# Side-chain replacements in a minibinder against a DUF3247 protein

The target is a DUF3247 domain-containing protein from Gammaproteobacteria, and the sequence used here may represent a single domain of it.

Target sequence: MTEAPQHLYTRQADIARMEALIQQLPDEVSVEIQLADGGSITGTVPARPTVQVFRDADGHEGFNAVVRIDDSKRPNVVHYLWLDRIATVTVLGSS

The site combines strands and loops. The target's strands contribute Q52 through R55, E61, F63, V66 through R68, Y80 and W82. Its loops supply M1, T2, E3, P5, D27 and the stretch from A47 to V51.

The binder has 64 residues and begins as: SKFLYFKILVDGNSVEFEVDLTSPISKEEIENALEKIKGLSKKDRKTVLDQFLTTAELFKEQNQ

Predicted structure:
Amino acid sequence: MTEAPQHLYTRQADIARMEALIQQLPDEVSVEIQLADGGSITGTVPARPTVQVFRDADGHEGFNAVVRIDDSKRPNVVHYLWLDRIATVTVLGSS
Amino acid sequence: SKFLYFKILVDGNSVEFEVDLTSPISKEEIENALEKIKGLSKKDRKTVLDQFLTTAELFKEQNQ
């Protein structure tokens, strides 16, 4: 059985939103992430995410992306986030 | 068994992965990933490997 993320996106507007977020998450950049469900994470992006293709149980393909954030306030804490869970990104290291 | 299928898109290439979600990432899975990306540039190999590990870790974390 093939597993898939909760959401697979096929609409251009959703893909464009992911791409816009990715532009704010380049390698080795410090960011503050505001989560869609409330709360925030401050940390460093070790590797810029890319849009990926996932396949659901019915064989339909769609797009999503995952980012790793190394928490800067709590040592050894790592966050793995779906990009659709992110409301806003504020770049700290380059502003 | 549960499997995750995904493709990572980089510079007009795609690299496909299938990961067993019922166990931690194995050495075999990592070695297979390294072999698949061997023909990519140094930068692209890093990008794909990092995304493979990130995606696999998220799904394995969610399927504990």
């Amino acid at each position: 059985m093939t597993e898939a993320p909760q959401h697979l996106y096929t609409r251009q507007a959703d893909i464009a939103r992911m791409e816009a977020l990715i532009q704010q998450l380049p390698d080795e950049v410090s960011v503050e992430i505001q989560l869609a469900d409330g709360g925030s994470i401050t940390g460093t992006v070790p590797a810029r995410p890319t849009v990926q293709v996932f396949r659901d149980a019915d064989g339909h393909e769609g797009f999503n992306a995952v980012v790793r954030i190394d928490d800067s306030k709590r040592p050894n804490v790592v966050h793995y986030l779906w990009l659709d869970r992110i409301a806003t990104v504020t770049v700290l290291g380059s502003s | 068994s549960k499997f995750l299928y995904f493709k990572i898109l980089v510079d007009g290439n795609s690299v496909e992965f299938e990961v067993d979600l019922t166990s931690p990432i194995s050495k075999e899975e990592i070695e297979n990933a390294l072999e698949k990306i061997k023909g990519l540039s140094k930068k692209d190999r890093k990008t794909v490997l990092d995304q493979f590990l990130t995606t696999a870790e998220l799904f394995k974390e969610q399927n504990q």

It meets the target chiefly through its first strand, which pairs with the backbone of target V53, and its second helix, which reaches from target A47 to Y80 and W82. All structures and binding outcomes here are computed, and none has been checked by experiment. Each round compares a variant with the incumbent, the best design up to that point.

## Round 1: L58F

Binder L58, on the second helix, rests against target V66, Y80, L81 and W82. When phenylalanine takes its place, predicted binding rises, and the variant becomes the incumbent.

F58 keeps V66, Y80 and W82 as partners. An aromatic ring probably suits this partly aromatic patch better than a branched chain does, enough to outweigh the loss of target L81 and of some contacts made by binder F3, L4 and L21.

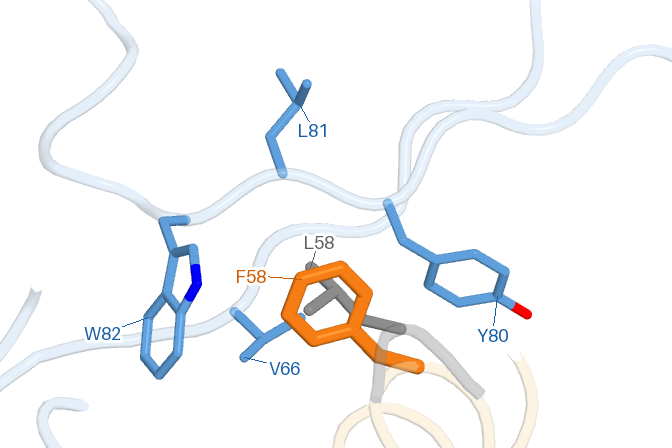
L58F beside target V66, Y80, L81 and W82, with the old side chain gray, the new one orange and the target's residues blue. Here and below, any dashes link polar atoms that lie close in one sampled model; the text counts only contacts that most of the models share.

## Round 2: E61F

Binder E61, farther along the helix, only grazes target Y80. For E61F, the model expects binding to hold, and the incumbent stays.

The new ring finds no lasting partner, which suggests that the position lies too far toward the rim to profit from added hydrophobic surface.

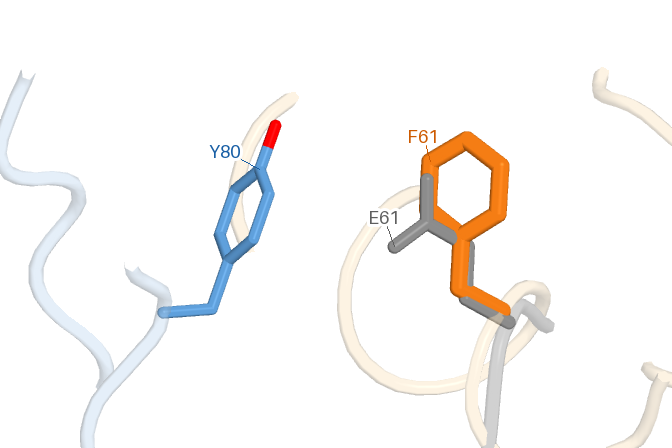
Binder replacement E61F with target Y80.

## Round 3: L9A

Binder L9, on the first strand, lies against target V53. Shortening it to alanine likely makes a poorer binder than the incumbent, so leucine remains.

A9 merely brushes target V51, and binder Y5 no longer leans on target R55. Lost hydrophobic contact is a tempting explanation, but one replacement cannot establish that the position needs it.

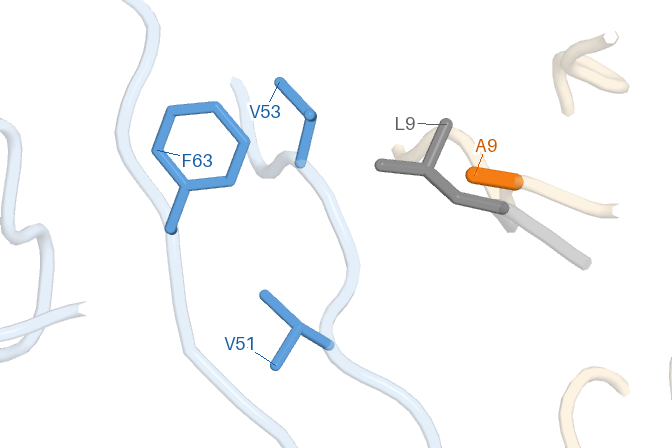
L9A with target V51, V53 and F63.

## Round 4: Y5W

Binder Y5, on the same strand, lies along target R55 and shares a backbone hydrogen bond with it. Y5W is a predicted gain for binding and is carried forward.

W5 spreads across target V53, F54 and R55, although the backbone bond is no longer seen. Nearby, binder K2 gains a salt bridge to target E3, and binder F3 gains backbone bonds to target M1 and E3. The broader indole plausibly covers the target strand more fully and helps seat the binder's N-terminus.

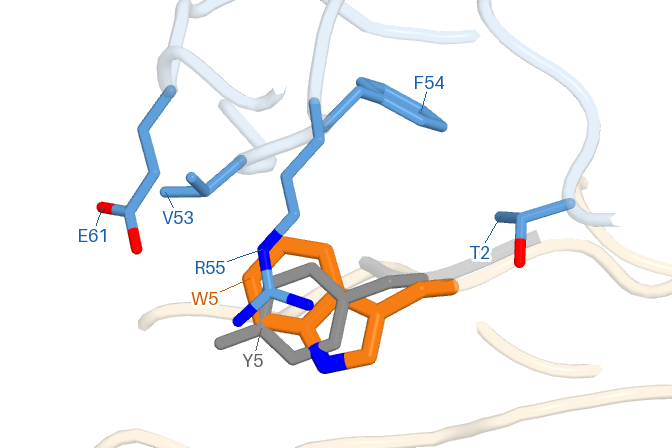
Y5W with target T2, V53, F54, R55 and E61.

## Round 5: F3M and K46E

Binder F3 pairs through its backbone with target M1 and E3, while K46, on the second helix, has no stable contact. Computed binding is essentially unaltered by F3M with K46E, and neither is kept.

Neither new residue engages the target steadily, and binder L4 leaves target P5. Unless the replacements offset each other, the pairing at this end of the strand seems to contribute little.

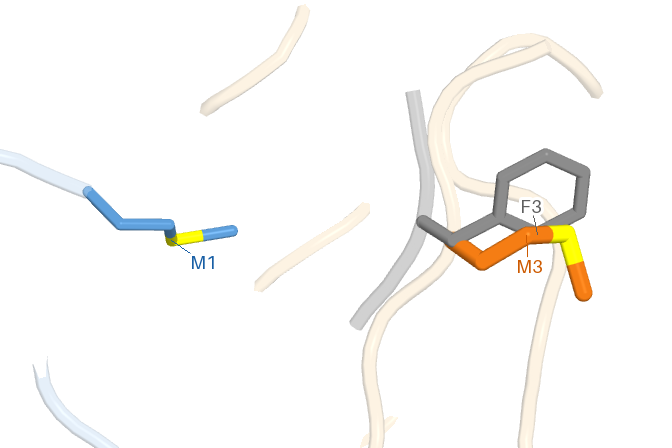
F3M with target M1.

## Round 6: F6W and F58Y

Binder F6, on the strand, touches target F54, and binder F58 sits against target V66, Y80 and W82. With F6W and F58Y together, modelled binding holds steady, leaving the incumbent in place.

W6 retains F54 and adds a hydrogen bond to target Q52. Y58 keeps its patch and hydrogen-bonds to W82, while binder F3 loses its backbone pairing. New hydrogen bonds may do little more than repay the cost of removing water from the polar groups involved.

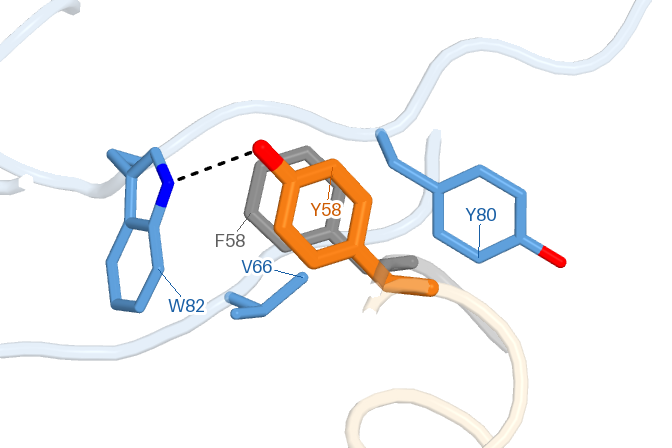
F58Y with target V66, Y80 and W82.

## Round 7: K7V and T55S

Binder K7 lies against target V53 and pairs with its backbone. On the helix, T55 hydrogen-bonds to target Q52 and touches target F54. For K7V with T55S, the model expects binding to fall, and the pair is set aside.

V7 preserves the V53 interactions, and S55 keeps the Q52 bond but no longer reaches F54. Contacts also shift along binder residues 3 to 5. The missing threonine methyl may matter, as may the missing lysine charge, but their effects cannot be separated.

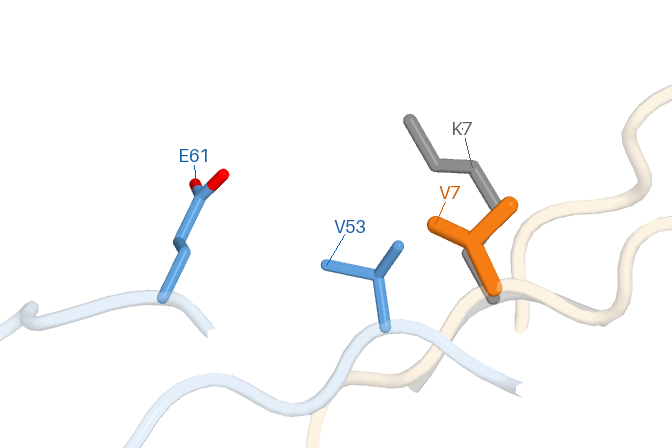
K7V with target V53 and E61.

## Round 8: Q51H

Binder Q51, on the helix, hydrogen-bonds to target Q52 and to the backbone of target R48 and T50, while resting on P49 and T50. Histidine here likely makes a far poorer binder than the incumbent and is not adopted.

H51 still touches P49 and T50 but makes none of those hydrogen bonds, and binder L4 and E57 also lose contacts. The rigid ring apparently cannot present its polar atoms to the loop as an amide can.

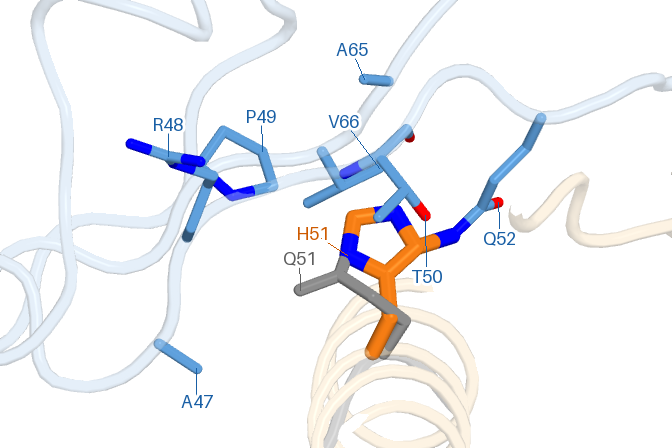
Q51H with target A47 through T50, Q52, A65 and V66.

## Round 9: K7Y and F59W

Binder K7 sits at target V53, and F59, on the helix, nestles among target E3, P5, F54 and W82. Computed binding is much weaker for K7Y with F59W, so the incumbent stands.

The variant cannot be placed reliably on the target, leaving no contacts to interpret. Tryptophan might overfill the space around position 59, but the tyrosine could also be responsible.

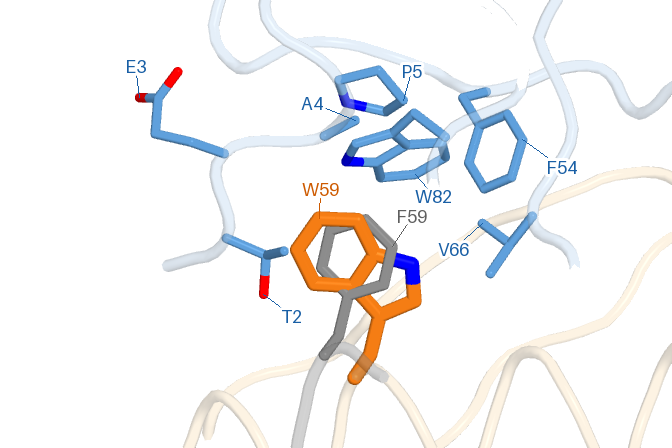
F59W with target T2 through P5, F54, V66 and W82.

## Round 10: K7H and D50V

Binder K7, paired with target V53, becomes histidine, and D50, a helix residue touching target A47, becomes valine. Predicted binding drops sharply, and both replacements are discarded.

H7 and V50 keep their predecessors' contacts, although binder K2 loses its salt bridge and F3 its backbone bonds. F3 lost those bonds without evident cost in rounds 5 and 6, so the contacts do not readily explain so large a fall.

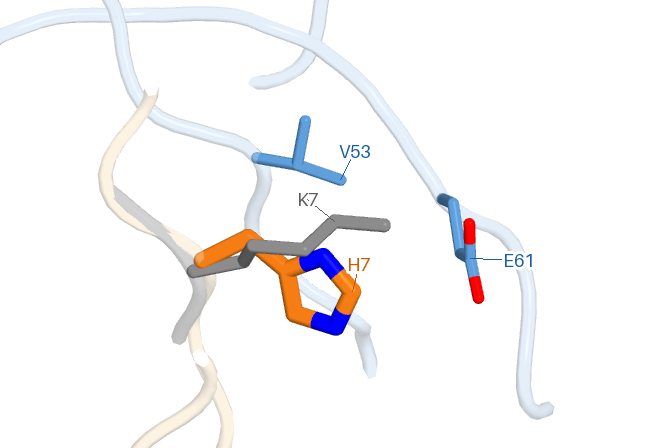
K7H with target V53 and E61.

## Round 11: Q51N

Binder Q51 bonds to target Q52 and the backbone of target R48 and T50. Asparagine offers the same amide on a chain one methylene shorter. For Q51N, the model expects binding to rise, and it joins L58F and Y5W in the incumbent.

N51 preserves the bonds to the loop backbone and the contact with target P49, but gives up Q52. Binder L9 now also reaches target F63. The shorter chain may hold the loop at a smaller cost in conformational freedom.

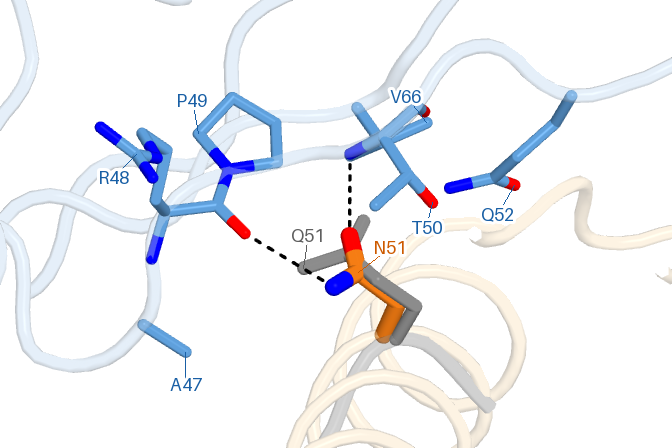
Q51N with target A47 through T50, Q52 and V66.

## Round 12: K7F

In this incumbent, binder K7 forms a salt bridge with target E61 in addition to its contacts with target V53. K7F alone likely makes a poorer binder, and lysine is retained.

F7 keeps V53 and reaches target R55, but the salt bridge disappears, as do backbone bonds from binder S1 and F3. A positive charge near target E61 may be useful even though the bridge appears only in some structures. That reading also fits the earlier paired replacements of K7.

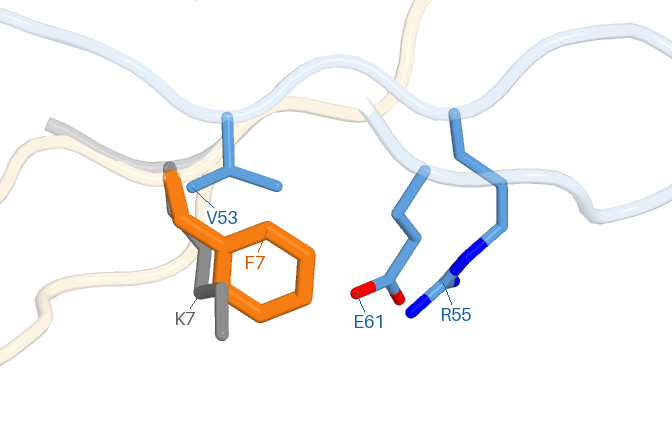
K7F with target V53, R55 and E61.

## Round 13: F6I and F58Y

Binder F6 touches target F54, and F58 occupies the patch formed by target V66, Y80 and W82. F6I with F58Y is predicted to be binding-neutral, and the incumbent is unchanged.

I6 still meets F54, and Y58 again hydrogen-bonds to W82. Taken with round 6, this suggests that position 6 accepts different hydrophobic shapes and that a hydroxyl at 58 adds little, though neither change is tested alone.

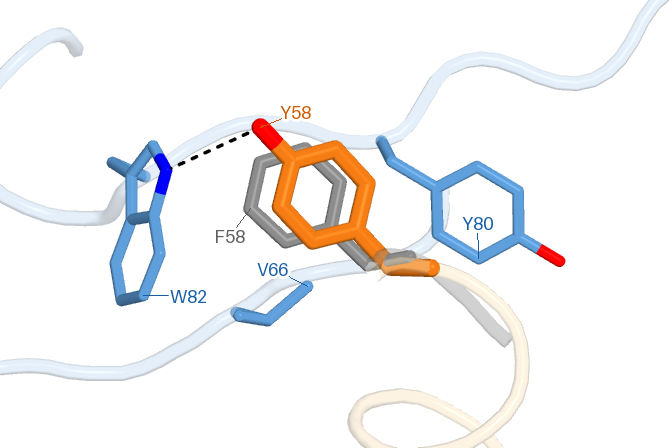
F58Y beside target V66, Y80 and W82.

## Round 14: F6M and N51R

Binder F6, against target F54, becomes methionine, while N51, bonded to the backbone of target R48 and T50, becomes arginine. The computation gives much weaker binding, and the pair is dropped.

M6 maintains the F54 contact. R51 lies over target P49 and T50, but its hydrogen bonds go to target Q52 and the V66 backbone. The loss of the loop bonds recalls Q51H and casts suspicion on arginine, although this round does not isolate it.

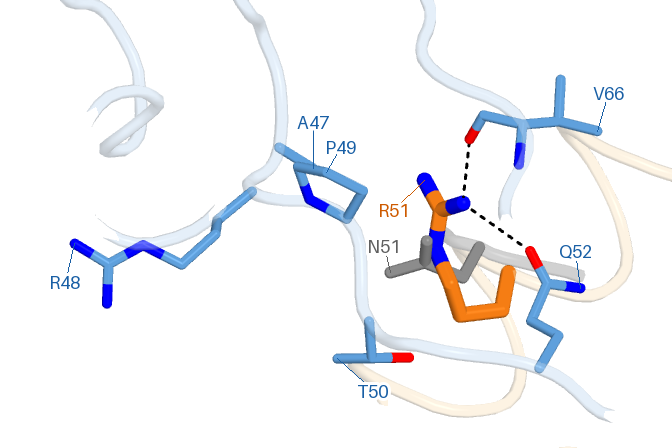
N51R with target A47 through T50, Q52 and V66.

## Round 15: L9D

Binder L9 now touches target V51, V53 and F63 and pairs with the V51 backbone. With aspartate in its place, modelled binding holds steady, and the incumbent keeps leucine.

D9 only skims V53, while binder T54 gains contact with target V67. The result argues against a strict need for hydrophobic bulk at position 9. The contacts do not explain why aspartate is tolerated when alanine, in an earlier incumbent, is not.

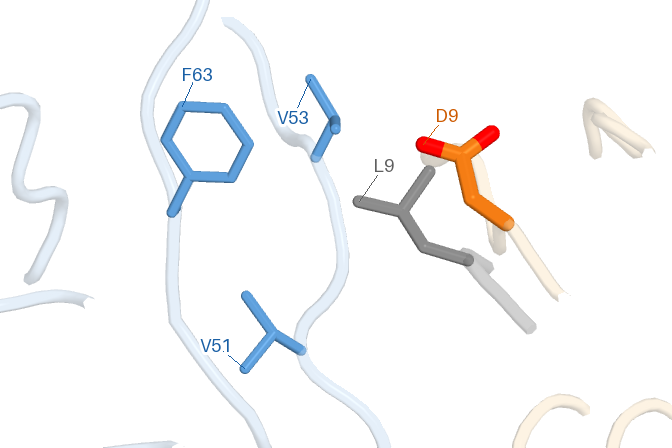
L9D with target V51, V53 and F63.

## Round 16: N51R

Binder N51, which touches target P49 and bonds to the backbone on either side of it, becomes arginine with no accompanying change. The model expects binding to fall steeply, so asparagine stays.

R51 again trades the bonds to target R48 and T50 for the V66 backbone, and some contacts at the binder's N-terminus are lost. Arginine alone is thus enough for a large predicted loss, probably because it is too long to place its donors on the loop.

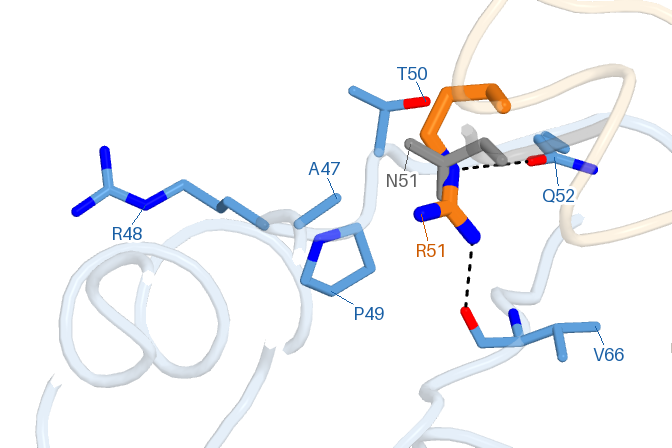
N51R beside target A47 through T50, Q52 and V66.

## Round 17: L21V and T55I

Binder L21, in a loop, touches target E3, while T55 hydrogen-bonds to target Q52 and contacts target F54. L21V with T55I likely makes a better binder than the incumbent, and both are kept.

V21 scarcely reaches E3. I55 gives up the hydrogen bond and fits against target Q52, F54 and V66, while binder K2, W5 and L9 pick up contacts. Fuller nonpolar contact at position 55 is a plausible cause, consistent with round 7, but neither replacement can be credited separately.

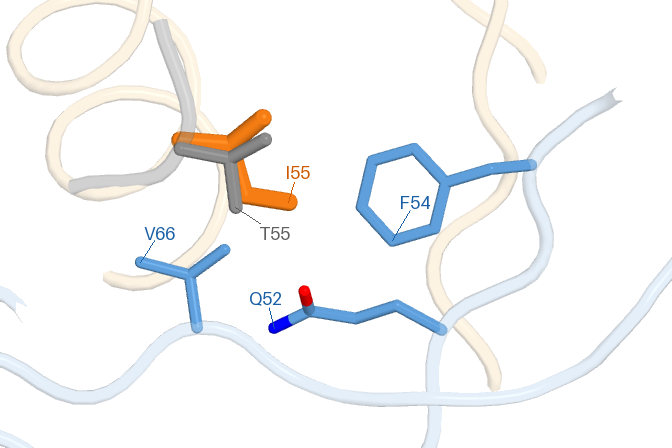
T55I with target Q52, F54 and V66.

## The design with Y5W, L21V, Q51N, T55I and L58F

The best design of the series is the round 17 variant, which has a confidently modelled interface and is predicted to bind far better than the start.

Final sequence: SKFLWFKILVDGNSVEFEVDVTSPISKEEIENALEKIKGLSKKDRKTVLDNFLTIAEFFKEQNQ

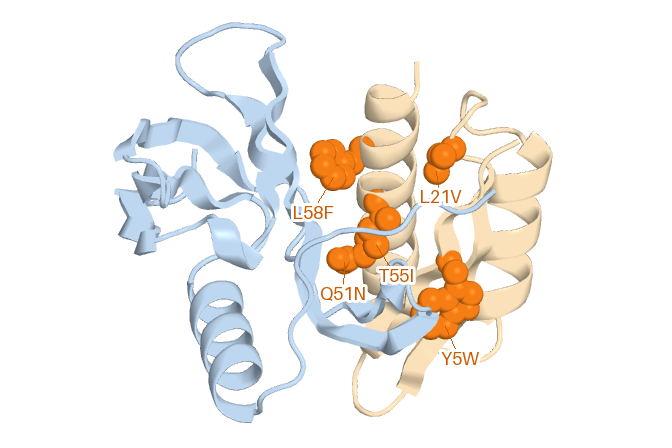
The whole final complex, with the target pale blue, the binder pale orange and the side chains that differ from the start as orange spheres.

## What the target wants from a binder

The predictions most clearly favor an amide at binder position 51, asparagine ahead of glutamine, bonded to the backbone of target R48 and T50. Along the same helix, they favor an aromatic ring at 58 against target V66, Y80 and W82. Isoleucine at 55 is supported only in company with V21, and F59 completes the hydrophobic face over target F54 and W82.

On the binder's strand, they favor tryptophan at 5, spanning target V53 to R55, and lysine at 7, within reach of target E61. Position 6 appears to accept several hydrophobic side chains against target F54. Binder positions 3, 46 and 61 seem permissive, while the evidence at 9 is mixed.

The predictions argue against histidine or arginine at 51, phenylalanine at 7 and alanine at 9. T55S, D50V and F59W remain suspect, each having been tried only alongside the loss of K7. An added hydrogen bond is no assurance of better predicted binding, and those most worth preserving appear to be the ones joining binder position 51 to the target's loop backbone.